Antibody substitutions against a DUF1707 domain-containing protein

The target is a DUF1707 domain-containing protein from Actinopolymorpha rutila, possibly a single domain of it. The site spans two helical stretches, one partly acidic and one rich in arginine, plus adjoining loop residues. All structures and binding effects here are computed rather than measured.

Target sequence: MTEAMTGAEMFLVRIGDAERGTCLDALTEHHRYGRLSAEECDRRQQAALEALTAADLGRLVADLPSLPTGVDRRVRRLAAR

Starting antibody Fv: VH: DVQLQESGPGLVKPSQSLSLTCSVTGYSITSVDEWNWIRQFPGNKLEWMGYIDDDGDTNYNPSLKNRVSITRDTSKNQFFLKLNSVTAEDTARYYCTRQDFPIFYWGQGTLVTVSA VL: DIVMTQSQKFMSTSVGDRVSITCKASQNVLHQLAWYQQKPGQSPKLLIYSTSSRHTGVPDRFTGSGSGTDFTLTINNMKSEDLADYFCQQIHNDPYTFGAGTKLELK

Here is the predicted structure of the unmutated complex.
Amino acid sequence: MTEAMTGAEMFLVRIGDAERGTCLDALTEHHRYGRLSAEECDRRQQAALEALTAADLGRLVADLPSLPTGVDRRVRRLAAR
Amino acid sequence: DVQLQESGPGLVKPSQSLSLTCSVTGYSITSVDEWNWIRQFPGNKLEWMGYIDDDGDTNYNPSLKNRVSITRDTSKNQFFLKLNSVTAEDTARYYCTRQDFPIFYWGQGTLVTVSA
Amino acid sequence: DIVMTQSQKFMSTSVGDRVSITCKASQNVLHQLAWYQQKPGQSPKLLIYSTSSRHTGVPDRFTGSGSGTDFTLTINNMKSEDLADYFCQQIHNDPYTFGAGTKLELK
């Protein structure tokens, strides 16, 4: 077992393709609601594809107002866990 | 570990209200989740009825035309379905479900028959 | 409401076959699509979520594909235990809606 100076690797919460995909869908909805330009949406979607933790995904919507959609609720709930 | 169990009367007369309880064990209903009611009609059609969330806010299927209310008792770790003014068309198996993103977990379901 | 259409109510099949069950959404649901299996007397069991992700314990002969409005559940090397009803569900927008189901039967 490798020990890290911060301990972060021992407590890292991992996510899978389903969680990343839901974040991609949420970002698409924020773009549809006019909260993101096409360029910013693309950048955030690229970051979602590279995400390793729920916190990584949560940061991608944290500065956006909530939407009344299931995908937005799911991403925010995932990050709050 | 987490279990959802539906309970309530199996027979309800037309024009009365249907009331069901979902008892949750192994997990708090105040944790970040959606706590749903889904029903399945004869012929297998499934209908999402609505949820109550961890903040106590509700969201209902508009097809139920304000006949539905979902409430909770956090001290008992239970949530409830009330459906008013029932008809034979409300005969169905009623499930309580938990949405644990992105997955719904289902109780066993309880049959409710609406008959005179 | 987003209408989910499973155009075939019944499908006849044989053990060992490759079976494809389709589901069409009336509006774009992106990837927010799940597939359930239901046997008589049981609650629905999740097979696939987010279009193509298998739920824990689901055999790899079950695969999901599609996006947007057109979705497919494929069973490779069909087994007798796979005879069941299959439902799609979208969870993109409220109200969350289901297809009417497809019943797999032996030929």
């Amino acid at each position: 077992m490798t020990e890290a100076m911060t301990g972060a690797e021992m407590f890292l919460v991992r996510i899978g393709d389903a969680e990343r995909g839901t974040c991609l869908d949420a970002l698409t909805e924020h773009h549809r609601y006019g909260r993101l330009s096409a360029e910013e949406c693309d950048r955030r979607q690229q970051a979602a594809l590279e995400a390793l933790t729920a916190a990584d995904l949560g940061r991608l919507v944290a500065d956006l107002p909530s939407l009344p959609t299931g995908v937005d609720r799911r991403v925010r709930r995932l990050a709050a866990r | 570990d987490v279990q959802l169990q539906e309970s309530g009367p199996g027979l309800v007369k037309p024009s009365q209200s249907l009331s069901l309880t979902c008892s949750v064990t192994g997990y708090s209903i105040t944790s970040v989740d959606e706590w749903n009611w889904i029903r399945q009609f004869p012929g297998n059609k499934l209908e999402w009825m609505g949820y109550i969330d961890d903040d106590g806010d509700t969201n209902y299927n508009p097809s139920l035309k304000n006949r539905v209310s979902i409430t909770r008792d956090t001290s008992k770790n239970q949530f409830f379905l009330k459906l008013n003014s029932v008809t034979a068309e409300d005969t169905a198996r009623y499930y309580c479900t938990r949405q644990d993103f992105p997955i719904f977990y289902w109780g066993q379901g309880t049959l409710v028959t609406v008959s005179a | 409401d987003i209408v989910m259409t499973q155009s075939q109510k019944f499908m006849s099949t044989s053990v060992g076959d490759r079976v494809s069950i389709t589901c069409k959404a009336s509006q774009n649901v992106l990837h927010q699509l799940a597939w359930y299996q239901q046997k008589p007397g049981q609650s629905p069991k999740l097979l696939i979520y987010s279009t193509s992700s298998r739920h824990t314990g689901v055999p790899d002969r079950f695969t999901g594909s599609g996006s947007g409005t057109d979705f497919t559940l494929t069973i490779n090397n069909m087994k007798s235990e796979d005879l069941a009803d299959y439902f799609c569900q979208q969870i993109h927008n409220d109200p969350y809606t289901f297809g009417a189901g497809t019943k797999l039967e032996l030929k």

Numbering is sequential along each chain. Binder residues carry VH or VL, and unlabelled residues are the target's. Initially, VH mainly faces Arg73, Arg74, Arg77 and Arg81, while VL reaches Ala18, Thr22, Asp25, Glu29 and some of the same arginines. The baseline is the best design so far.

Trial 1. VL His92 to Leu and its predicted consequence for complex formation: a gain. This CDR-L3 position keeps its packing on Glu29 and adds packing on Val71 and a backbone hydrogen bond with Gly70. Leucine probably suits the nonpolar valine better. The substitution enters the baseline.

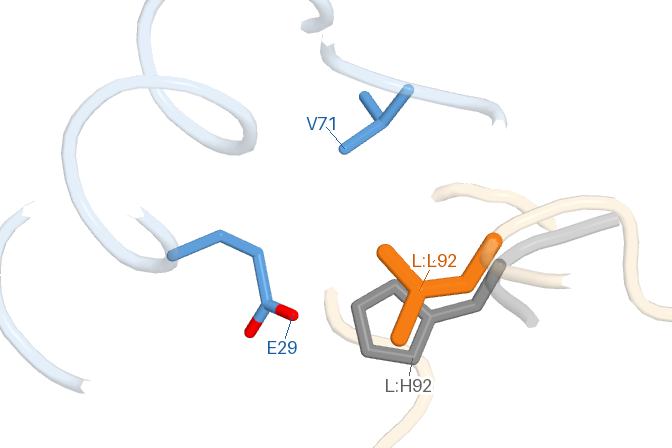
VL His92 to Leu beside Glu29 and Val71, with the old side chain gray, the new one orange and target residues blue. Dashes in these pictures mark polar contacts in a single prediction; some don't hold up in repeat predictions, and the text doesn't count them.

Trial 2. Consider VH Asp33 to Leu with VH Phe101 to Tyr. Relative to the baseline, predicted affinity is lowered. Leucine cannot keep the CDR-H1 salt bridge to Arg81. In CDR-H3, tyrosine still packs on Arg74 but loses Ala18, Glu19 and a backbone hydrogen bond to Arg81. Either substitution could be responsible.

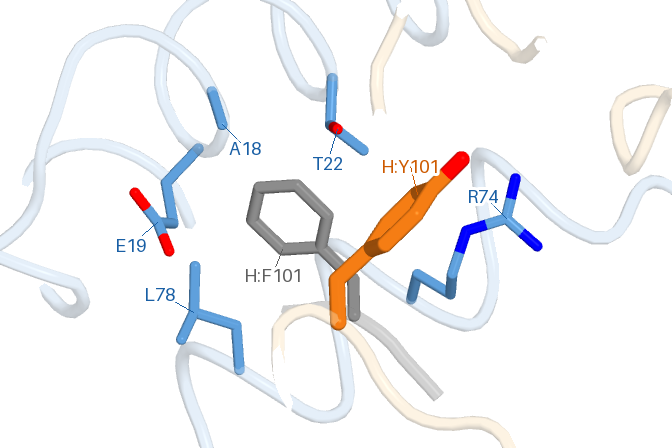
VH Phe101 to Tyr with Ala18, Glu19, Thr22, Arg74 and Leu78.

Trial 3. Modelled engagement of the target by the VH Asp100 to Lys variant wanes. A CDR-H3 salt bridge to Arg81 gives way to neighboring positive charges, and VH Phe101 loses its backbone bond to that arginine. Repulsion in place of attraction is the likely cause.

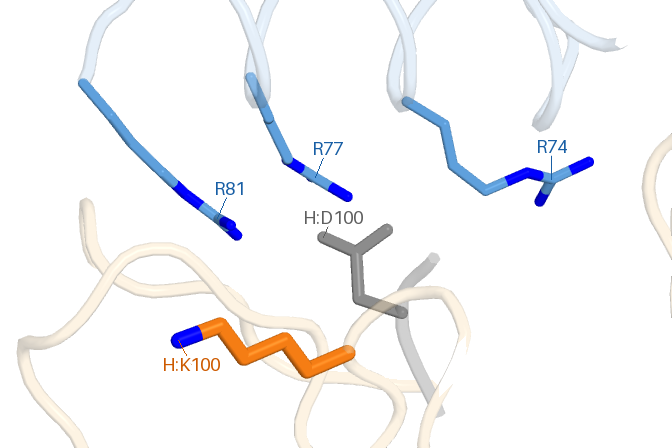
VH Asp100 to Lys with Arg74, Arg77 and Arg81.

Trial 4. Once VL Leu30 to Asp, VL Tyr49 to Phe and VL Asn93 to Leu are in the sequence, predicted affinity is far lower. The variant cannot be placed reliably on the target. In the baseline, VL Leu30 of CDR-L1 rests on Asp25, Thr28 and Glu29, where an aspartate might be repelled. The other substitutions, near Ala18 and Thr69 respectively, may also contribute.

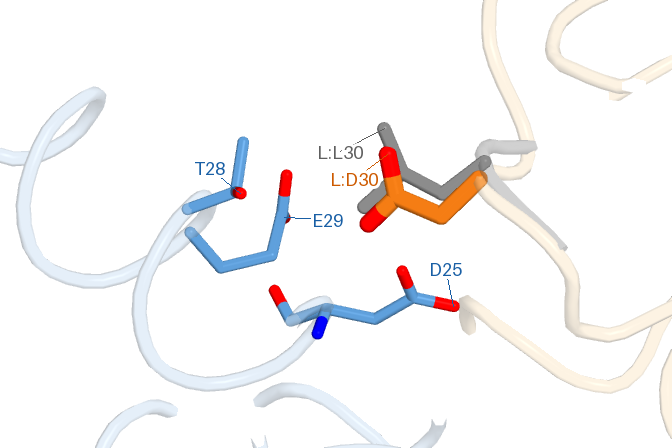
VL Leu30 to Asp, laid onto the baseline pose, with Asp25, Thr28 and Glu29.

Trial 5. VH Asp33 to Pro, VH Tyr51 to Glu and VH Phe101 to Trp, and their predicted consequence for complex formation: a loss. Proline gives up the Arg81 salt bridge. Tryptophan packs on Thr22 and Arg74 but leaves Ala18 and Glu19. The CDR-H2 glutamate trades packing and a hydrogen bond on Arg73 for a salt bridge, which does not rescue the combination.

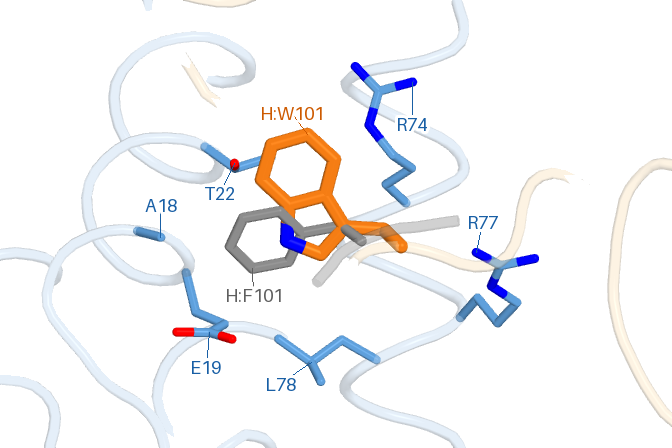
VH Phe101 to Trp with Ala18, Glu19, Thr22, Arg74, Arg77 and Leu78.

Trial 6. Consider VL Leu30 to Phe with VL Ile91 to Ser. Predicted affinity falls far below the baseline, and the binding geometry becomes uncertain. VL Ile91 in CDR-L3 ordinarily packs on Arg74 and hydrogen-bonds to it through the backbone. Serine may be too small to support this, while phenylalanine may crowd the acidic helix.

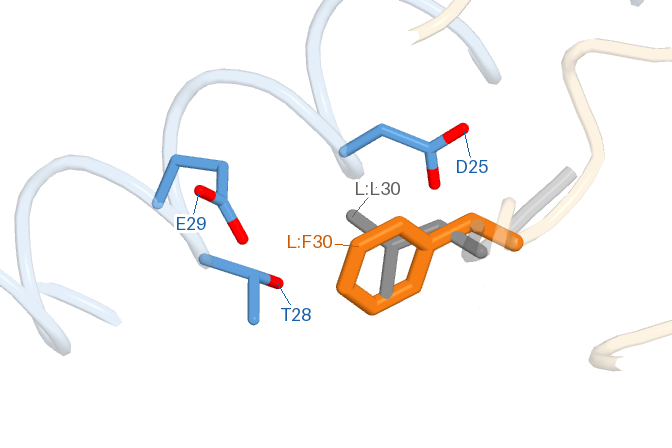
VL Leu30 to Phe with Asp25, Thr28 and Glu29.

Trial 7. Modelled engagement by the variant carrying VL Leu30 to Ile, VL Ser53 to Ile and VL Leu92 to Asp wanes sharply. No dependable pose emerges, so the cause is unresolved. One possibility is that aspartate brings negative charge toward Glu29 while removing the nonpolar partner of Val71.

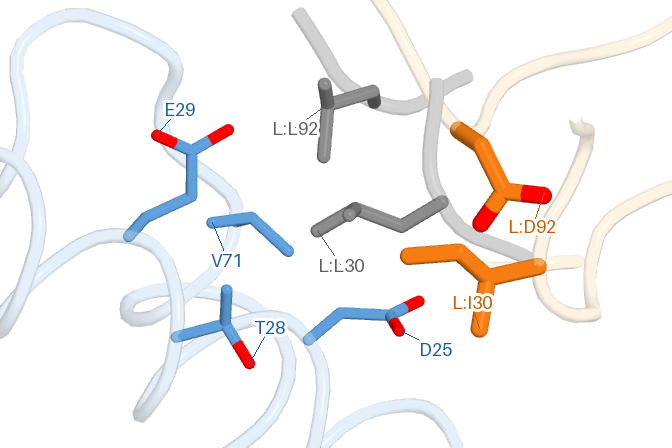
VL Leu92 to Asp and VL Leu30 to Ile with Asp25, Thr28, Glu29 and Val71.

Trial 8. Once VL Leu30 to Phe alone is in the sequence, expected affinity is lower. The ring leaves Thr28 and reaches Thr69 and Val71, and the binder shifts. VH Asp53 and VH Asp54 gain salt bridges to Arg81, but VH Glu34 and VH Tyr51 lose their bonds to Arg73. The milder loss suggests that VL Ile91 to Ser adds damage in trial 6.

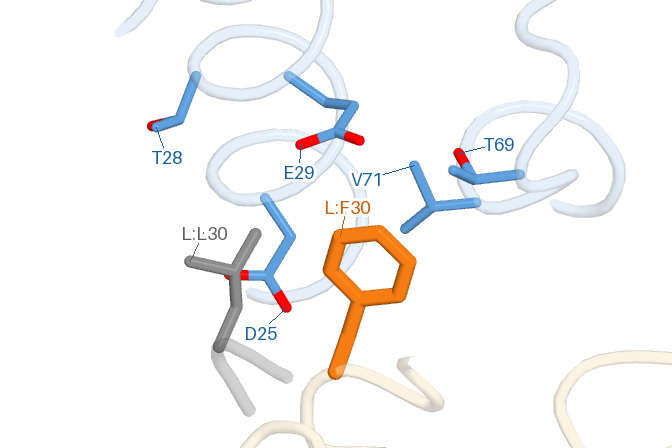
VL Leu30 to Phe with Asp25, Thr28, Glu29, Thr69 and Val71.

Trial 9. VH Tyr51 to Trp, VL Tyr49 to Ser and VL Tyr96 to Lys, and their predicted consequence for complex formation: a loss. Both tyrosine hydrogen bonds to Arg73 disappear, and the CDR-L3 lysine puts a probably unfavorable positive charge beside it. The framework serine only grazes Ala18, where tyrosine packs in the baseline.

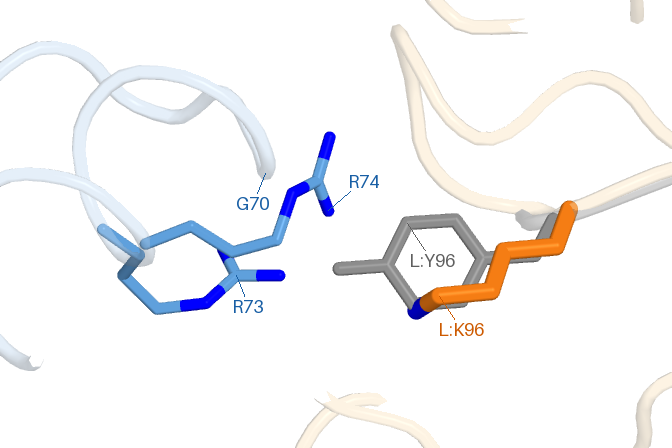
VL Tyr96 to Lys with Gly70, Arg73 and Arg74.

Trial 10. Consider VH Phe101 to Gly with VL Leu92 to Gly. Relative to the baseline, predicted affinity is greatly lowered. Packing on Ala18, Glu19, Arg74, Glu29 and Val71 largely vanishes with the side chains. The binder moves, and VH Asp100 loses its Arg81 salt bridge. Nonpolar bulk at one or both positions seems to hold the pose.

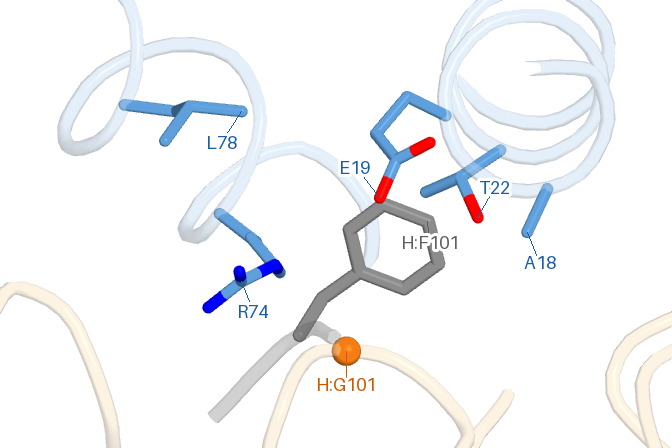
VH Phe101 to Gly with Ala18, Glu19, Thr22, Arg74 and Leu78.

Trial 11. Modelled engagement by the VL Ser50 to Val variant intensifies. This CDR-L2 position packs on Ala18 before and after, so the contacts alone do not explain the gain. Valine may simply match the alanine methyl group better than a hydroxyl does. It joins the baseline.

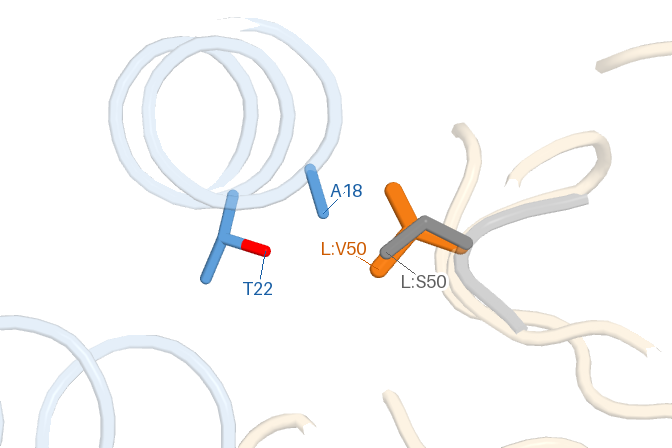
VL Ser50 to Val with Ala18 and Thr22.

Trial 12. Once VL Leu92 to His is in the sequence, predicted affinity is lower. The restored histidine hydrogen-bonds to Glu29 but loses both packing and a backbone bond with Val71. VH Asp54 also loses a salt bridge to Arg77. As in trial 1, nonpolar contact with Val71 appears to be worth more.

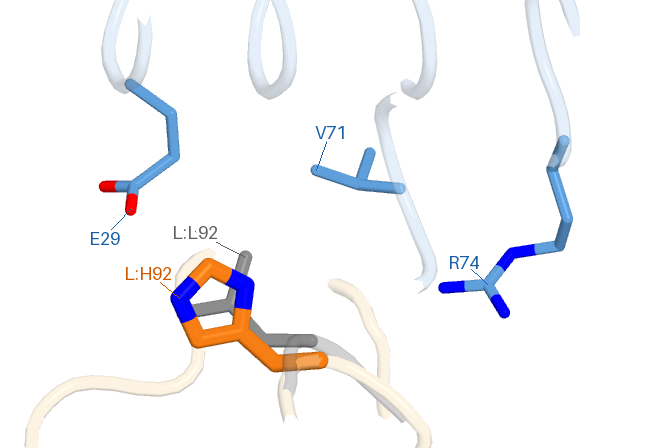
VL Leu92 to His with Glu29, Val71 and Arg74.

Trial 13. VH Asp53 to Asn, VL Leu30 to Ala and VL Ser53 to Asn, and their predicted consequence for complex formation: a large loss. The neutral CDR-H2 amide packs on Arg77 but cannot keep the salt bridge, and alanine no longer reaches Thr28. These losses plausibly outweigh the new packing of VL Asn53 on Ala18.

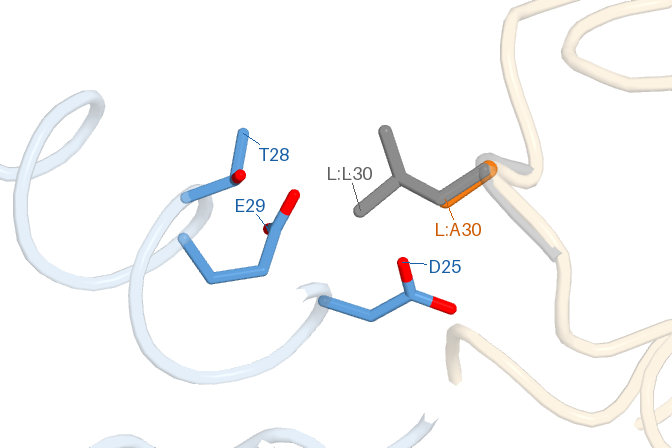
VL Leu30 to Ala with Asp25, Thr28 and Glu29.

Trial 14. Consider VL Asp94 to Leu with VL Tyr96 to Gln. Relative to the baseline, expected affinity is lowered. Arg73 loses a salt bridge and a hydrogen bond from CDR-L3, and the tyrosine's packing on Gly70 goes too. Neither replacement makes much contact, which suggests that Arg73 needs its polar partners.

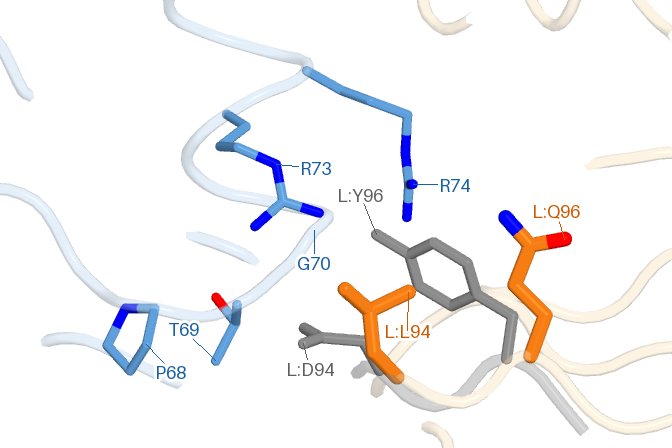
VL Asp94 to Leu and VL Tyr96 to Gln with Pro68, Thr69, Gly70, Arg73 and Arg74.

Trial 15. Modelled engagement by the variant carrying VH Pro102 to Ser and VL His31 to Gln intensifies. The CDR-L1 glutamine keeps the bonds to Asp25 and adds one to the Gly21 backbone. Serine makes little contact, but neighboring VH Phe101 gains packing on Thr22 and Leu78 while losing its Arg81 bond. Either substitution may help, and both are carried forward.

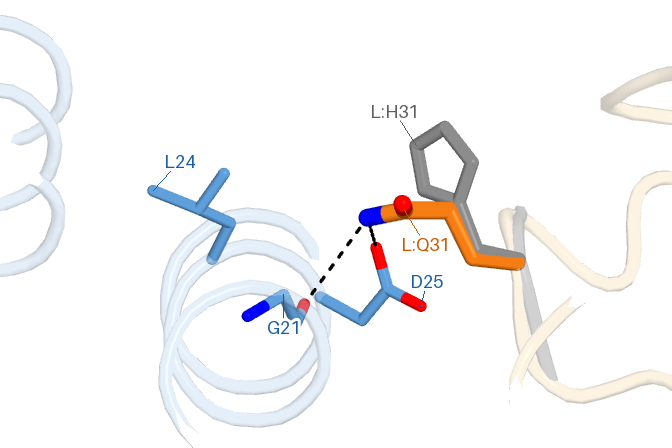
VL His31 to Gln with Gly21, Leu24 and Asp25.

Trial 16. Once VH Asn59 to Gly, VH Gln99 to Glu and VL Asn93 to Ser are in the sequence, predicted affinity is higher. The CDR-H3 glutamate turns a marginal contact with Arg74 into a salt bridge, a plausible but unisolated cause. Glycine drops a faint contact with Arg73, and serine keeps the packing on Thr69. VL Asp94 gains a bond to the Gly70 backbone, while VH Tyr51 loses its bond to Arg73. All three are kept.

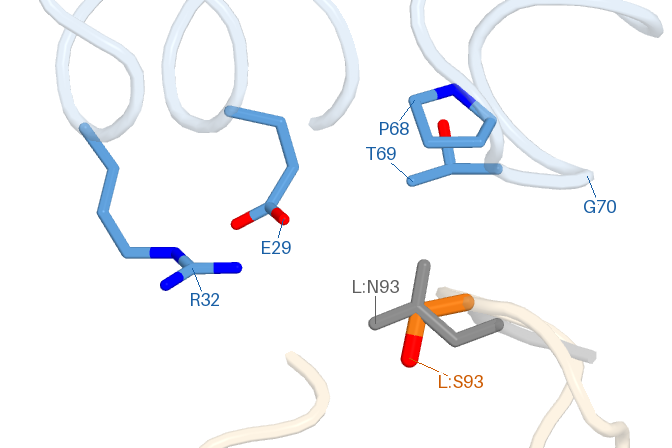
VL Asn93 to Ser with Glu29, Arg32, Pro68, Thr69 and Gly70.

The design from trial 16 is the best overall, predicted to bind far better than the start and with a confidently modelled interface.

Final sequence: VH: DVQLQESGPGLVKPSQSLSLTCSVTGYSITSVDEWNWIRQFPGNKLEWMGYIDDDGDTGYNPSLKNRVSITRDTSKNQFFLKLNSVTAEDTARYYCTREDFSIFYWGQGTLVTVSA VL: DIVMTQSQKFMSTSVGDRVSITCKASQNVLQQLAWYQQKPGQSPKLLIYVTSSRHTGVPDRFTGSGSGTDFTLTINNMKSEDLADYFCQQILSDPYTFGAGTKLELK

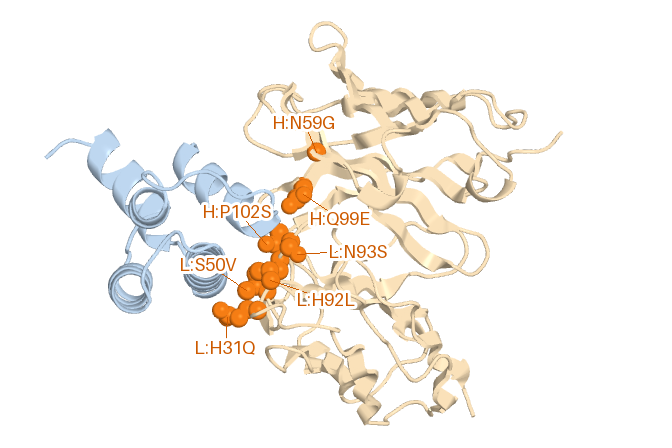
The final complex, with the target pale blue, the binder pale orange and side chains that differ from the start as orange spheres.

The predictions favor acidic partners for the target's arginines: VH Glu34 and VL Asp94 for Arg73, VH Glu99 for Arg74, VH Glu34, VH Asp53 and VH Asp54 for Arg77, and VH Asp33 and VH Asp100 for Arg81. VL Tyr96, VL Gln31 and VL Gln32 add hydrogen bonds, the glutamines notably to Asp25.

They also favor well-fitted nonpolar side chains: VH Phe101 between the helices, VL Ile91 on Arg74, VL Leu92 on Val71, VL Val50 on Ala18 and VL Leu30 on Asp25 and Thr28. They disfavor lysine near the arginines, removal of the acidic partners, new acids near Asp25 or Glu29, and replacement of VL Leu30 or VH Phe101, although most of this evidence comes from combined substitutions.